The target is an Ig-like domain-containing protein from Characiphysae.

Target sequence: MATASNEFKLIRPSDGERYNRSAVTLSCRLSPEISAVNMEIRWFKGTDCVCVYKDRHVTEGRGYEGRVSLFTQELERGNVSLQLRDCTRSDEGHYLCQVTDGDRTEEITVEMICKCS

Starting minibinder sequence: GPGDITEAQVKGAYALLRRFEKAKEKEEMAALIEEILSRLFKYVRNPENRKSVESMAERFREARTKTDLEMVSYQIDRLLNILREEARRRAAQ

In silico complex, binder last:
């Protein structure tokens, strides 16, 4: 019996976090590398929505306006990573990446540590 | 603790959230969110989770568009996942 959607898992690439004064990347990718263009992508911190991608549109969460983005050109290769700019200590902690394709949802947790202590 | 939201109550709230996802009119969407929040206020006893419900209620009061309501629904979905895990752990003790 064939599935209705592509099967995938989410991974954190072993490259670690990328830092600079303007941005931190919370890495999350689909494995295998399938397109996420038609999927829903939701990033949370606790119960707060950080960023939502749905119907090819990005909505920034309350309190994150102007500070978050996805790598939308990379979605077709399964890169659903979140870029967070202007981080502070209040941004540190665990973020949840959820990806939904049809009736299937996969998720992983990515820890963010801000080096600007 | 004792008397906190049960897995059955979480399942009932999920059913409402699934109906929200199918709703087409903003008024129906808002009514479903309101009902879910009403149940969460009634059943959630854990103080940390109650703070989350209060935050969602504030976002709901500020909501003006379908997109605003959808963002509240994502917060609810996330909280329901947490509540389900907590309720399962309580039932296993």
């Amino acid at each position: 019996m064939a599935t209705a959607s592509n099967e995938f898992k989410l991974i954190r690439p072993s490259d670690g976090e990328r830092y600079n004064r303007s941005a931190v990347t919370l890495s999350c990718r689909l494995s295998p590398e399938i397109s996420a263009v038609n999927m829903e992508i939701r990033w949370f911190k606790g119960t707060d929505c950080v960023c939502v991608y749905k119907d090819r549109h990005v909505t920034e969460g309350r309190g994150y306006e102007g500070r978050v983005s996805l790598f939308t050109q990379e979605l077709e290769r399964g890169n659903v990573s979140l870029q967070l700019r202007d981080c502070t200590r209040s941004d540190e902690g665990h973020y949840l990446c959820q990806v939904t394709d049809g009736d299937r949802t996969e998720e992983i947790t990515v820890e963010m540590i801000c080096k600007c202590s | 603790g004792p008397g906190d939201i049960t897995e059955a109550q979480v399942k009932g709230a999920y059913a409402l959230l699934r109906r929200f996802e199918k709703a087409k009119e903003k008024e129906e969407m808002a009514a479903l969110i309101e009902e879910i929040l009403s149940r969460l206020f009634k059943y959630v006893r854990n103080p940390e989770n109650r703070k989350s419900v209060e935050s969602m209620a504030e976002r709901f009061r500020e909501a003006r568009t379908k997109t605003d309501l959808e963002m509240v629904s994502y917060q609810i979905d996330r909280l329901l996942n947490i509540l389900r895990e907590e309720a399962r752990r309580r039932a296993a003790q």

Every structure and binding outcome described here comes from computational prediction, not measurement.

What does Q75R, on the binder's fourth helix, do to the starting design? It is predicted to weaken binding. Arginine keeps glutamine's hydrogen bond to the backbone of target T47 and adds a salt bridge to target D48, but binder M56 loses contact with T47. That loss may outweigh the new charge pair, and the starting design stays.

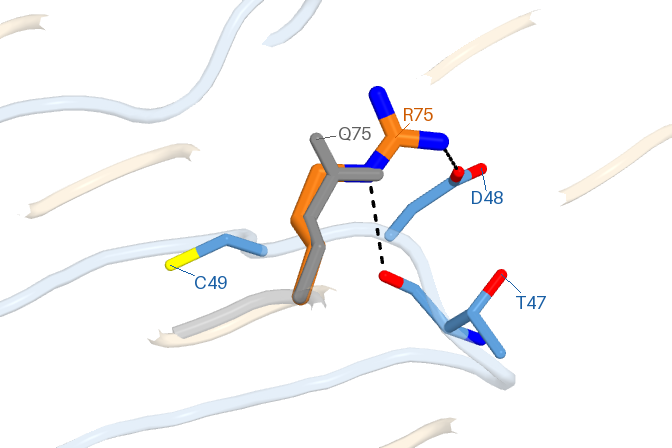
Q75R beside target T47, D48 and C49, with the old side chain gray, the new one orange and target residues blue. Here and below, any dashes link polar atoms that lie close in one sampled model; some don't hold up in repeat predictions, and the text doesn't count them.

How does M56Y, on helix 3, fare? It ranks far lower. Methionine rests against target T47, whereas the tyrosine variant cannot be placed reliably on the target. A rigid ring may not fit where a flexible chain does.

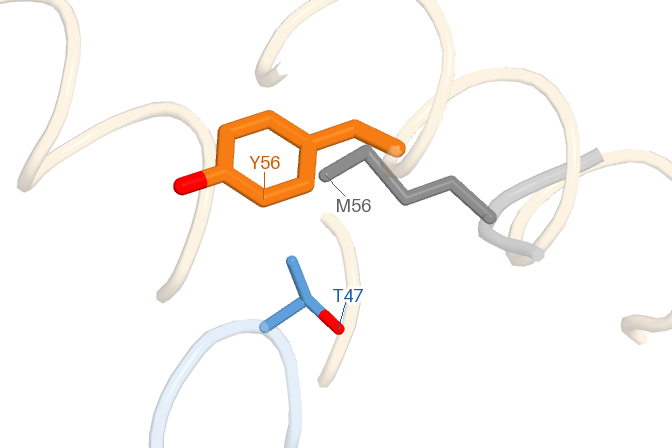
M56Y with target T47.

What about T67V, on helix 4? Predicted affinity is essentially unchanged. Threonine and the similarly shaped valine both only graze target T59, so the hydroxyl seems to matter little. The substitution is not kept.

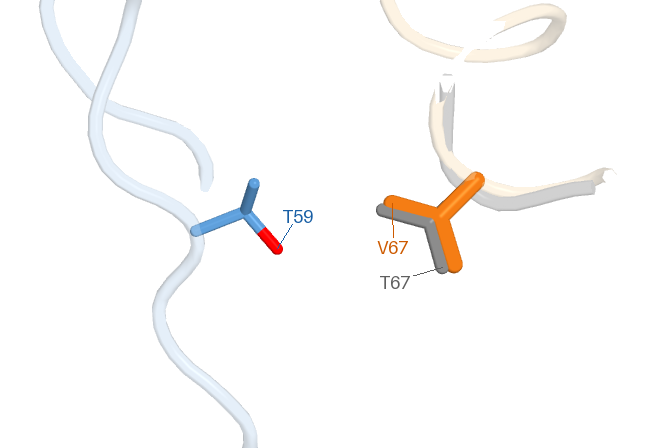
T67V next to target T59.

What happens when Q75N shortens the binder's amide side chain? The variant ranks about level with the start and is set aside. The hydrogen bond moves from the backbone of target T47 to that of C49, and binder D77 gains a salt bridge to target R42, without evident net benefit.

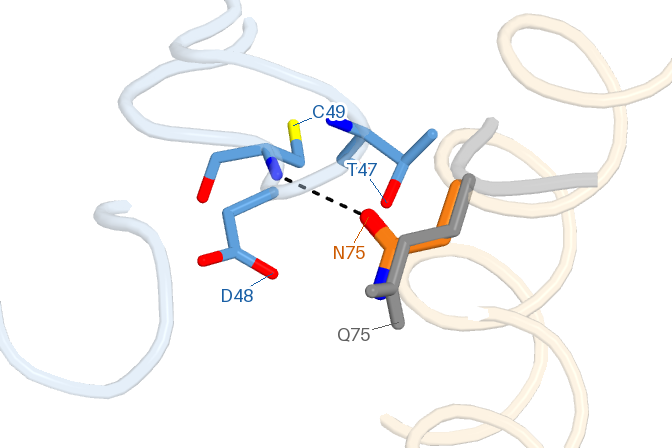
Q75N with target T47, D48 and C49.

How does the binder respond to the added acids of Q9D+R59E+M71E? It underperforms badly in silico, with no dependable binding pose. Beforehand, Q9 on helix 1 has no steady contact, R59 on helix 3 lies against target R62, and M71 on helix 4 covers target C49, V52 and T59. Burying a charge on that largely nonpolar patch could be costly, but this round cannot separate the substitutions.

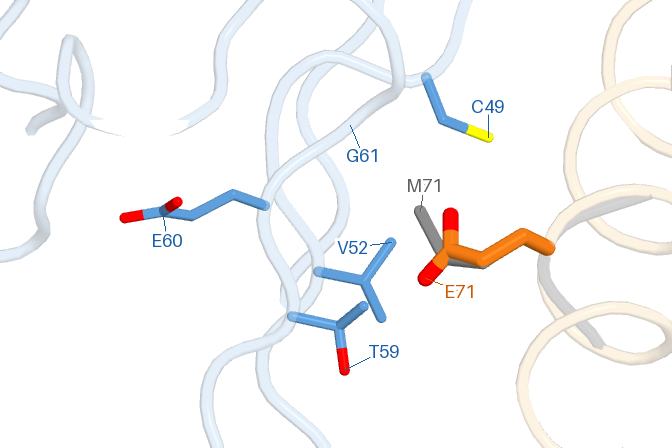
M71E, laid onto the earlier design's pose, with target C49, V52, T59, E60 and G61.

Does I82Q, farther along helix 4, change the ranking? Hardly, and it is not carried forward. Either side chain just brushes target T47, which suggests a peripheral position. Binder Q75 loses its hydrogen bond to the T47 backbone at no apparent cost.

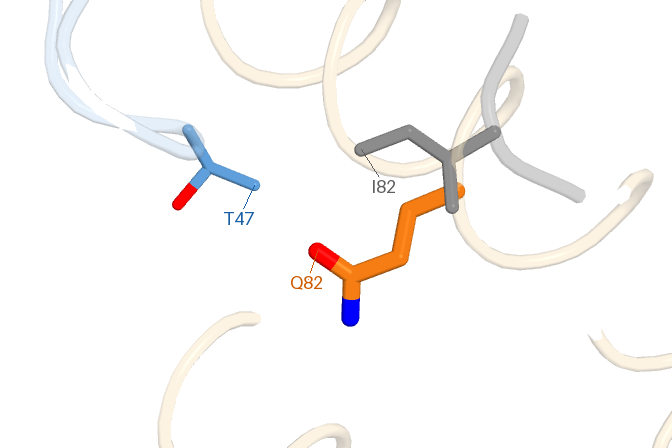
I82Q near target T47.

What does M71N do by itself? Predicted affinity falls steeply. Methionine's packing against target C49, V52 and T59 gives way to a complex with no trustworthy arrangement. Asparagine is uncharged but short and polar, so the patch probably needs a side chain with hydrophobic reach.

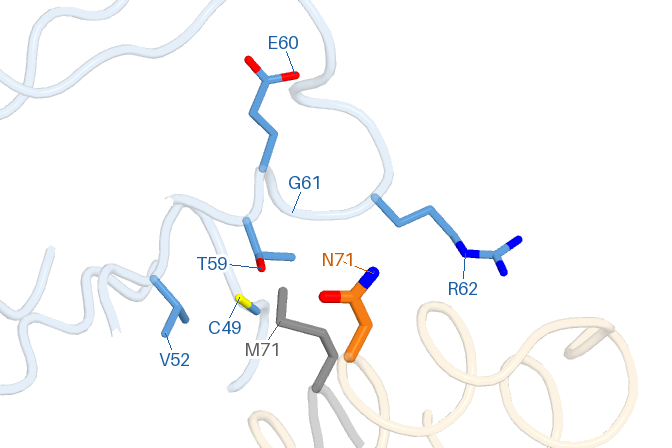
M71N among target C49, V52, T59, E60, G61 and R62.

And what does R59E do by itself? It is predicted to strengthen binding greatly, and this becomes the best design so far. The original arginine holds a positive charge close to target R62. Glutamate still lies against R62, while neighboring binder E58 gains packing and a salt bridge with it. Binder Q75 also trades its hydrogen bond to target T47 for packing.

Relief of charge repulsion is the likely explanation, even though the new salt bridge belongs to a neighbor. The result also points toward M71E as the problem in the earlier triple substitution, where it may have masked a useful change.

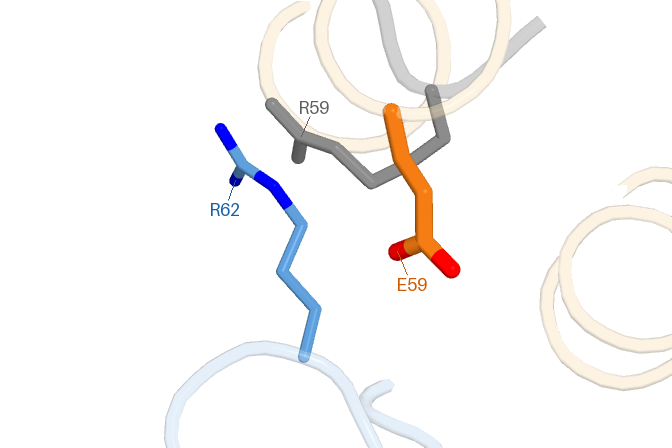
R59E facing target R62.

With E59 in place, where does S52Q+T67S+Y74V land? Far lower in the ranking than the best design so far. Binder position 52, on helix 3, still hydrogen-bonds to target T47, and position 67 still skims target T59. On helix 4, valine touches the same target residues as tyrosine, R42, F44, C49 and V52, but presumably covers them less fully. Among other shifts, binder E70 loses its salt bridge to target K54, while binder D77 gains one to R42. No single substitution can be blamed.

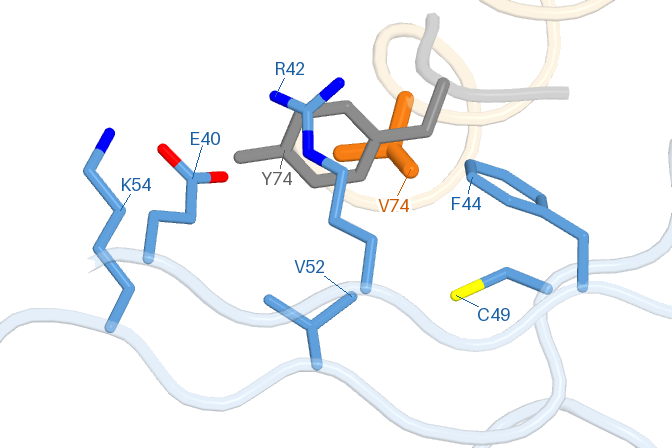
Y74V with target E40, R42, F44, C49, V52 and K54.

What comes of N49T+E62D+Q75R? It outperforms the R59E design in silico and becomes the best design so far. On helix 3, position 49 makes no steady contact either way, and D62 preserves the salt bridge to target R62. Where Q75 leaned on target T47, D48 and C49, R75 hydrogen-bonds to the T47 backbone and pairs with D48. Binder D77 gains a salt bridge to target R42, although binder S52 loses its hydrogen bond and E58 its packing.

Q75R alone ranked lower in the first round, but here binder M56 keeps its contact. The surroundings may change what arginine is worth, or the accompanying substitutions may supply the gain.

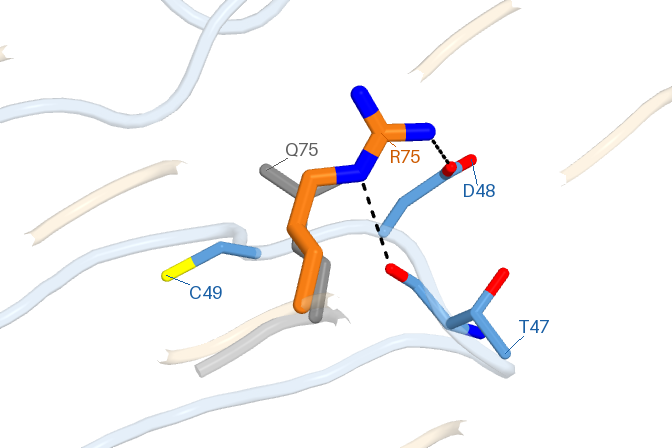
Q75R alongside target T47, D48 and C49.

How does S52Y+R78S+L79T compare with this new design? Predicted affinity drops sharply. Tyrosine makes fuller contact with target T47 than serine did, but helix 4 gives up packing: S78 reaches target F44 and T47 without arginine's contact to L96, and T79 scarcely meets T47, where leucine sat against it. The binder's M56 contact, R75 hydrogen bond and D77 salt bridge also disappear. The shorter side chains plausibly loosen this region, though the tyrosine could contribute.

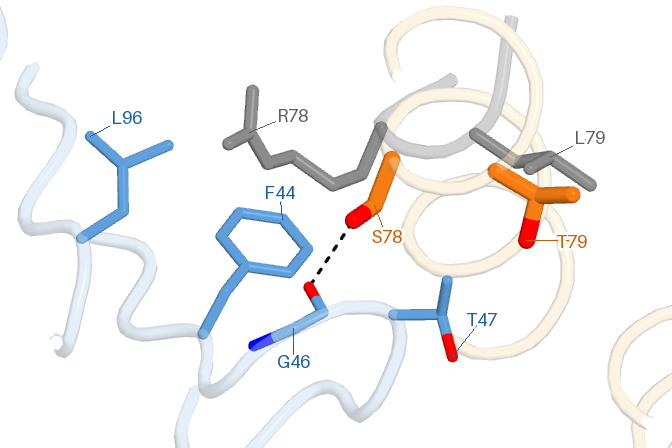
R78S+L79T with target F44, G46, T47 and L96.

What is the effect of E59W+Y74E+R75Q? The combination is predicted to weaken binding greatly. Tryptophan, like glutamate, lies against target R62. Binder E74 forms a salt bridge to target R42, but binder D77 loses its own, and tyrosine's contact with target F44 is gone. Q75 hydrogen-bonds to the backbone of target C49 and gives up the charge pair with D48. Losing both aromatic packing and that pair may explain the fall.

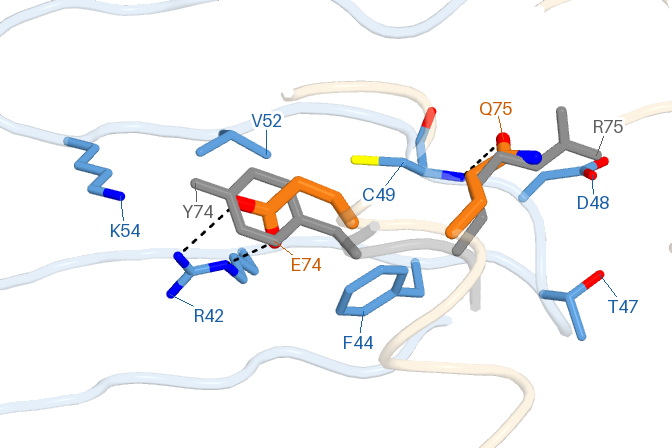
Y74E+R75Q against target R42, F44, T47, D48, C49, V52 and K54.

Where does M56T, a smaller residue on helix 3, rank? Lower than the best design so far. Threonine fails to keep methionine's contact with target T47. Binder R75 exchanges its hydrogen bond to T47 for packing, and the D77 salt bridge goes, although binder Y74 now reaches target E40. Taken with M56Y, this suggests the position needs both length and flexibility.

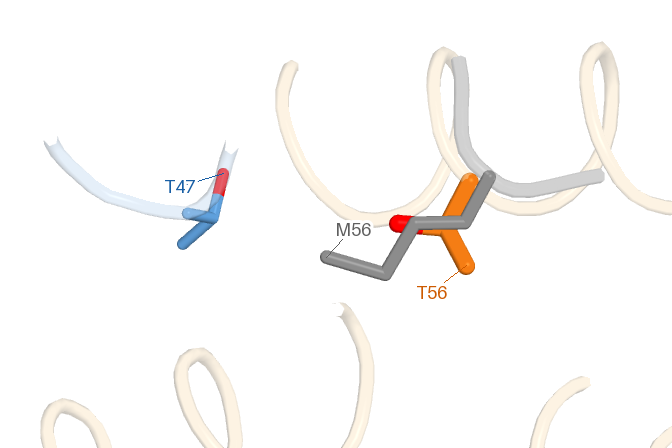
M56T near target T47.

What if M71V exchanges one hydrophobic residue for another? The variant underperforms by a wide margin in silico. Valine retains target C49 but loses V52 and T59, and binder D77 parts from target R42. Hydrophobicity alone is apparently insufficient, since a short, branched side chain cannot span this patch.

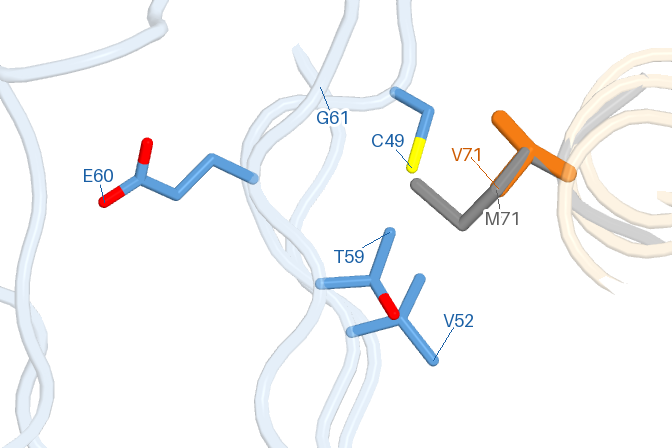
M71V with target C49, V52, T59, E60 and G61.

How does R75Y affect predicted affinity? It falls a long way. Arginine engages the backbone of target T47 and the charge of D48, while the tyrosine variant finds no convincing placement. Neutral glutamine and asparagine both allowed a pose earlier, so the ring's bulk may matter beyond the lost charge.

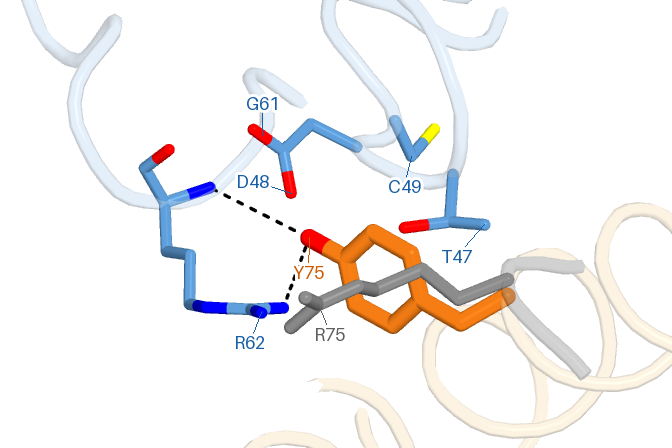
R75Y beside target T47, D48, C49, G61 and R62.

What follows when T49N+E59R+R75Q restores starting residues? The design ranks far lower. Binder position 49 still has no steady contact. R59 gains a salt bridge to target D48 but again brings like charge near target R62. Q75 makes only glancing contact in place of arginine's polar bonds, and the binder's D77 salt bridge is lost. Renewed repulsion fits the earlier R59E result, though it is not isolated here.

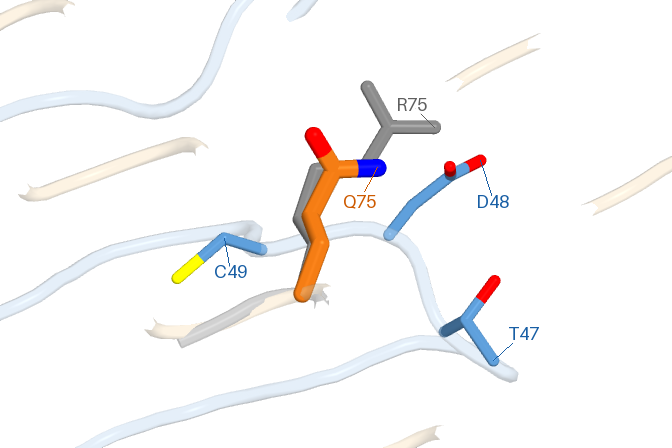
R75Q with target T47, D48 and C49.

What does R75K+D77Q+L79Y, all on helix 4, produce? A large fall in predicted affinity. Lysine keeps the salt bridge to target D48 but not the hydrogen bond to the T47 backbone, and Q77 loses aspartate's pairing with target R42. Y79 contacts T47 as leucine did, while binder M56 comes away, perhaps crowded by the ring. A new hydrogen bond from binder R78 to the backbone of target G46 evidently does not compensate.

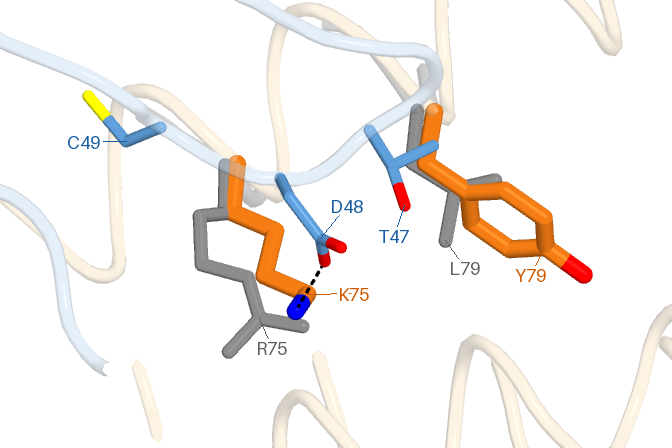
R75K+L79Y near target T47, D48 and C49.

How does M71Y+Y74L+R78M fare? It underperforms in silico, and the binder sits differently on the target. Y71 leaves methionine's patch to contact target G61 and R62 and hydrogen-bond to the backbone of E60 and R62. L74 keeps target C49 and V52 but loses R42 and F44. M78 trades target T47 and L96 for R42, retains F44, and hydrogen-bonds through its backbone to target Q98. With the whole pose altered, the individual effects remain unclear.

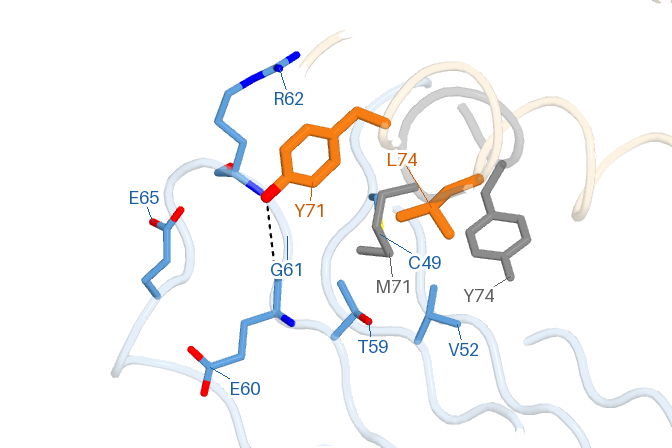
M71Y+Y74L with target C49, V52, T59, E60, G61, R62 and E65.

The best design overall carries N49T+R59E+E62D+Q75R and ranks far higher than the start, with a confidently predicted interface.

Final sequence: GPGDITEAQVKGAYALLRRFEKAKEKEEMAALIEEILSRLFKYVRNPETRKSVESMAEEFRDARTKTDLEMVSYRIDRLLNILREEARRRAAQ

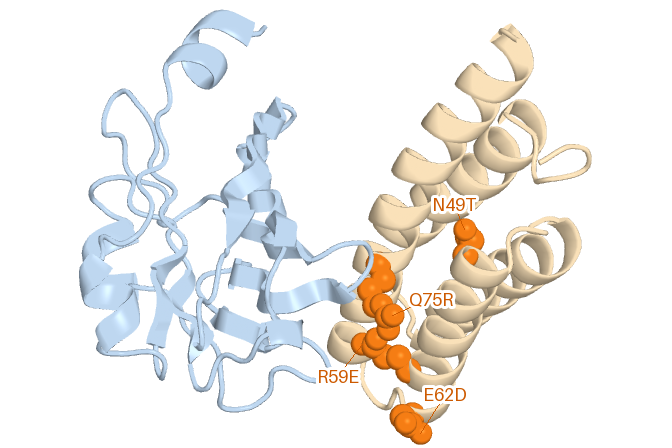
The final complex, with the target pale blue, the binder pale orange and side chains that differ from the start as orange spheres.

So what does this target want from a binder? The predictions favor substantial side chains along helix 4: a long, nonpolar M71 across target C49, V52 and T59, an aromatic Y74 over target R42, F44, C49 and V52, and a long R78 reaching target F44 and L96. Flexible M56 and aliphatic L79 on the binder sit against target T47. The evidence is most direct for the methionines, which were substituted singly.

Around that core, the predictions favor complementary charge: acidic binder residues at 59 and 62 near target R62, E70 opposite target K54, D77 opposite target R42 and, in this setting, R75 opposite target D48. Binder positions 67 and 82 tolerate the single substitutions tried. The predictions disfavor positive charge beside target R62, short or polar residues at binder positions 56 and 71, tyrosine at 56 or 75, and new polar contacts gained at the expense of core packing.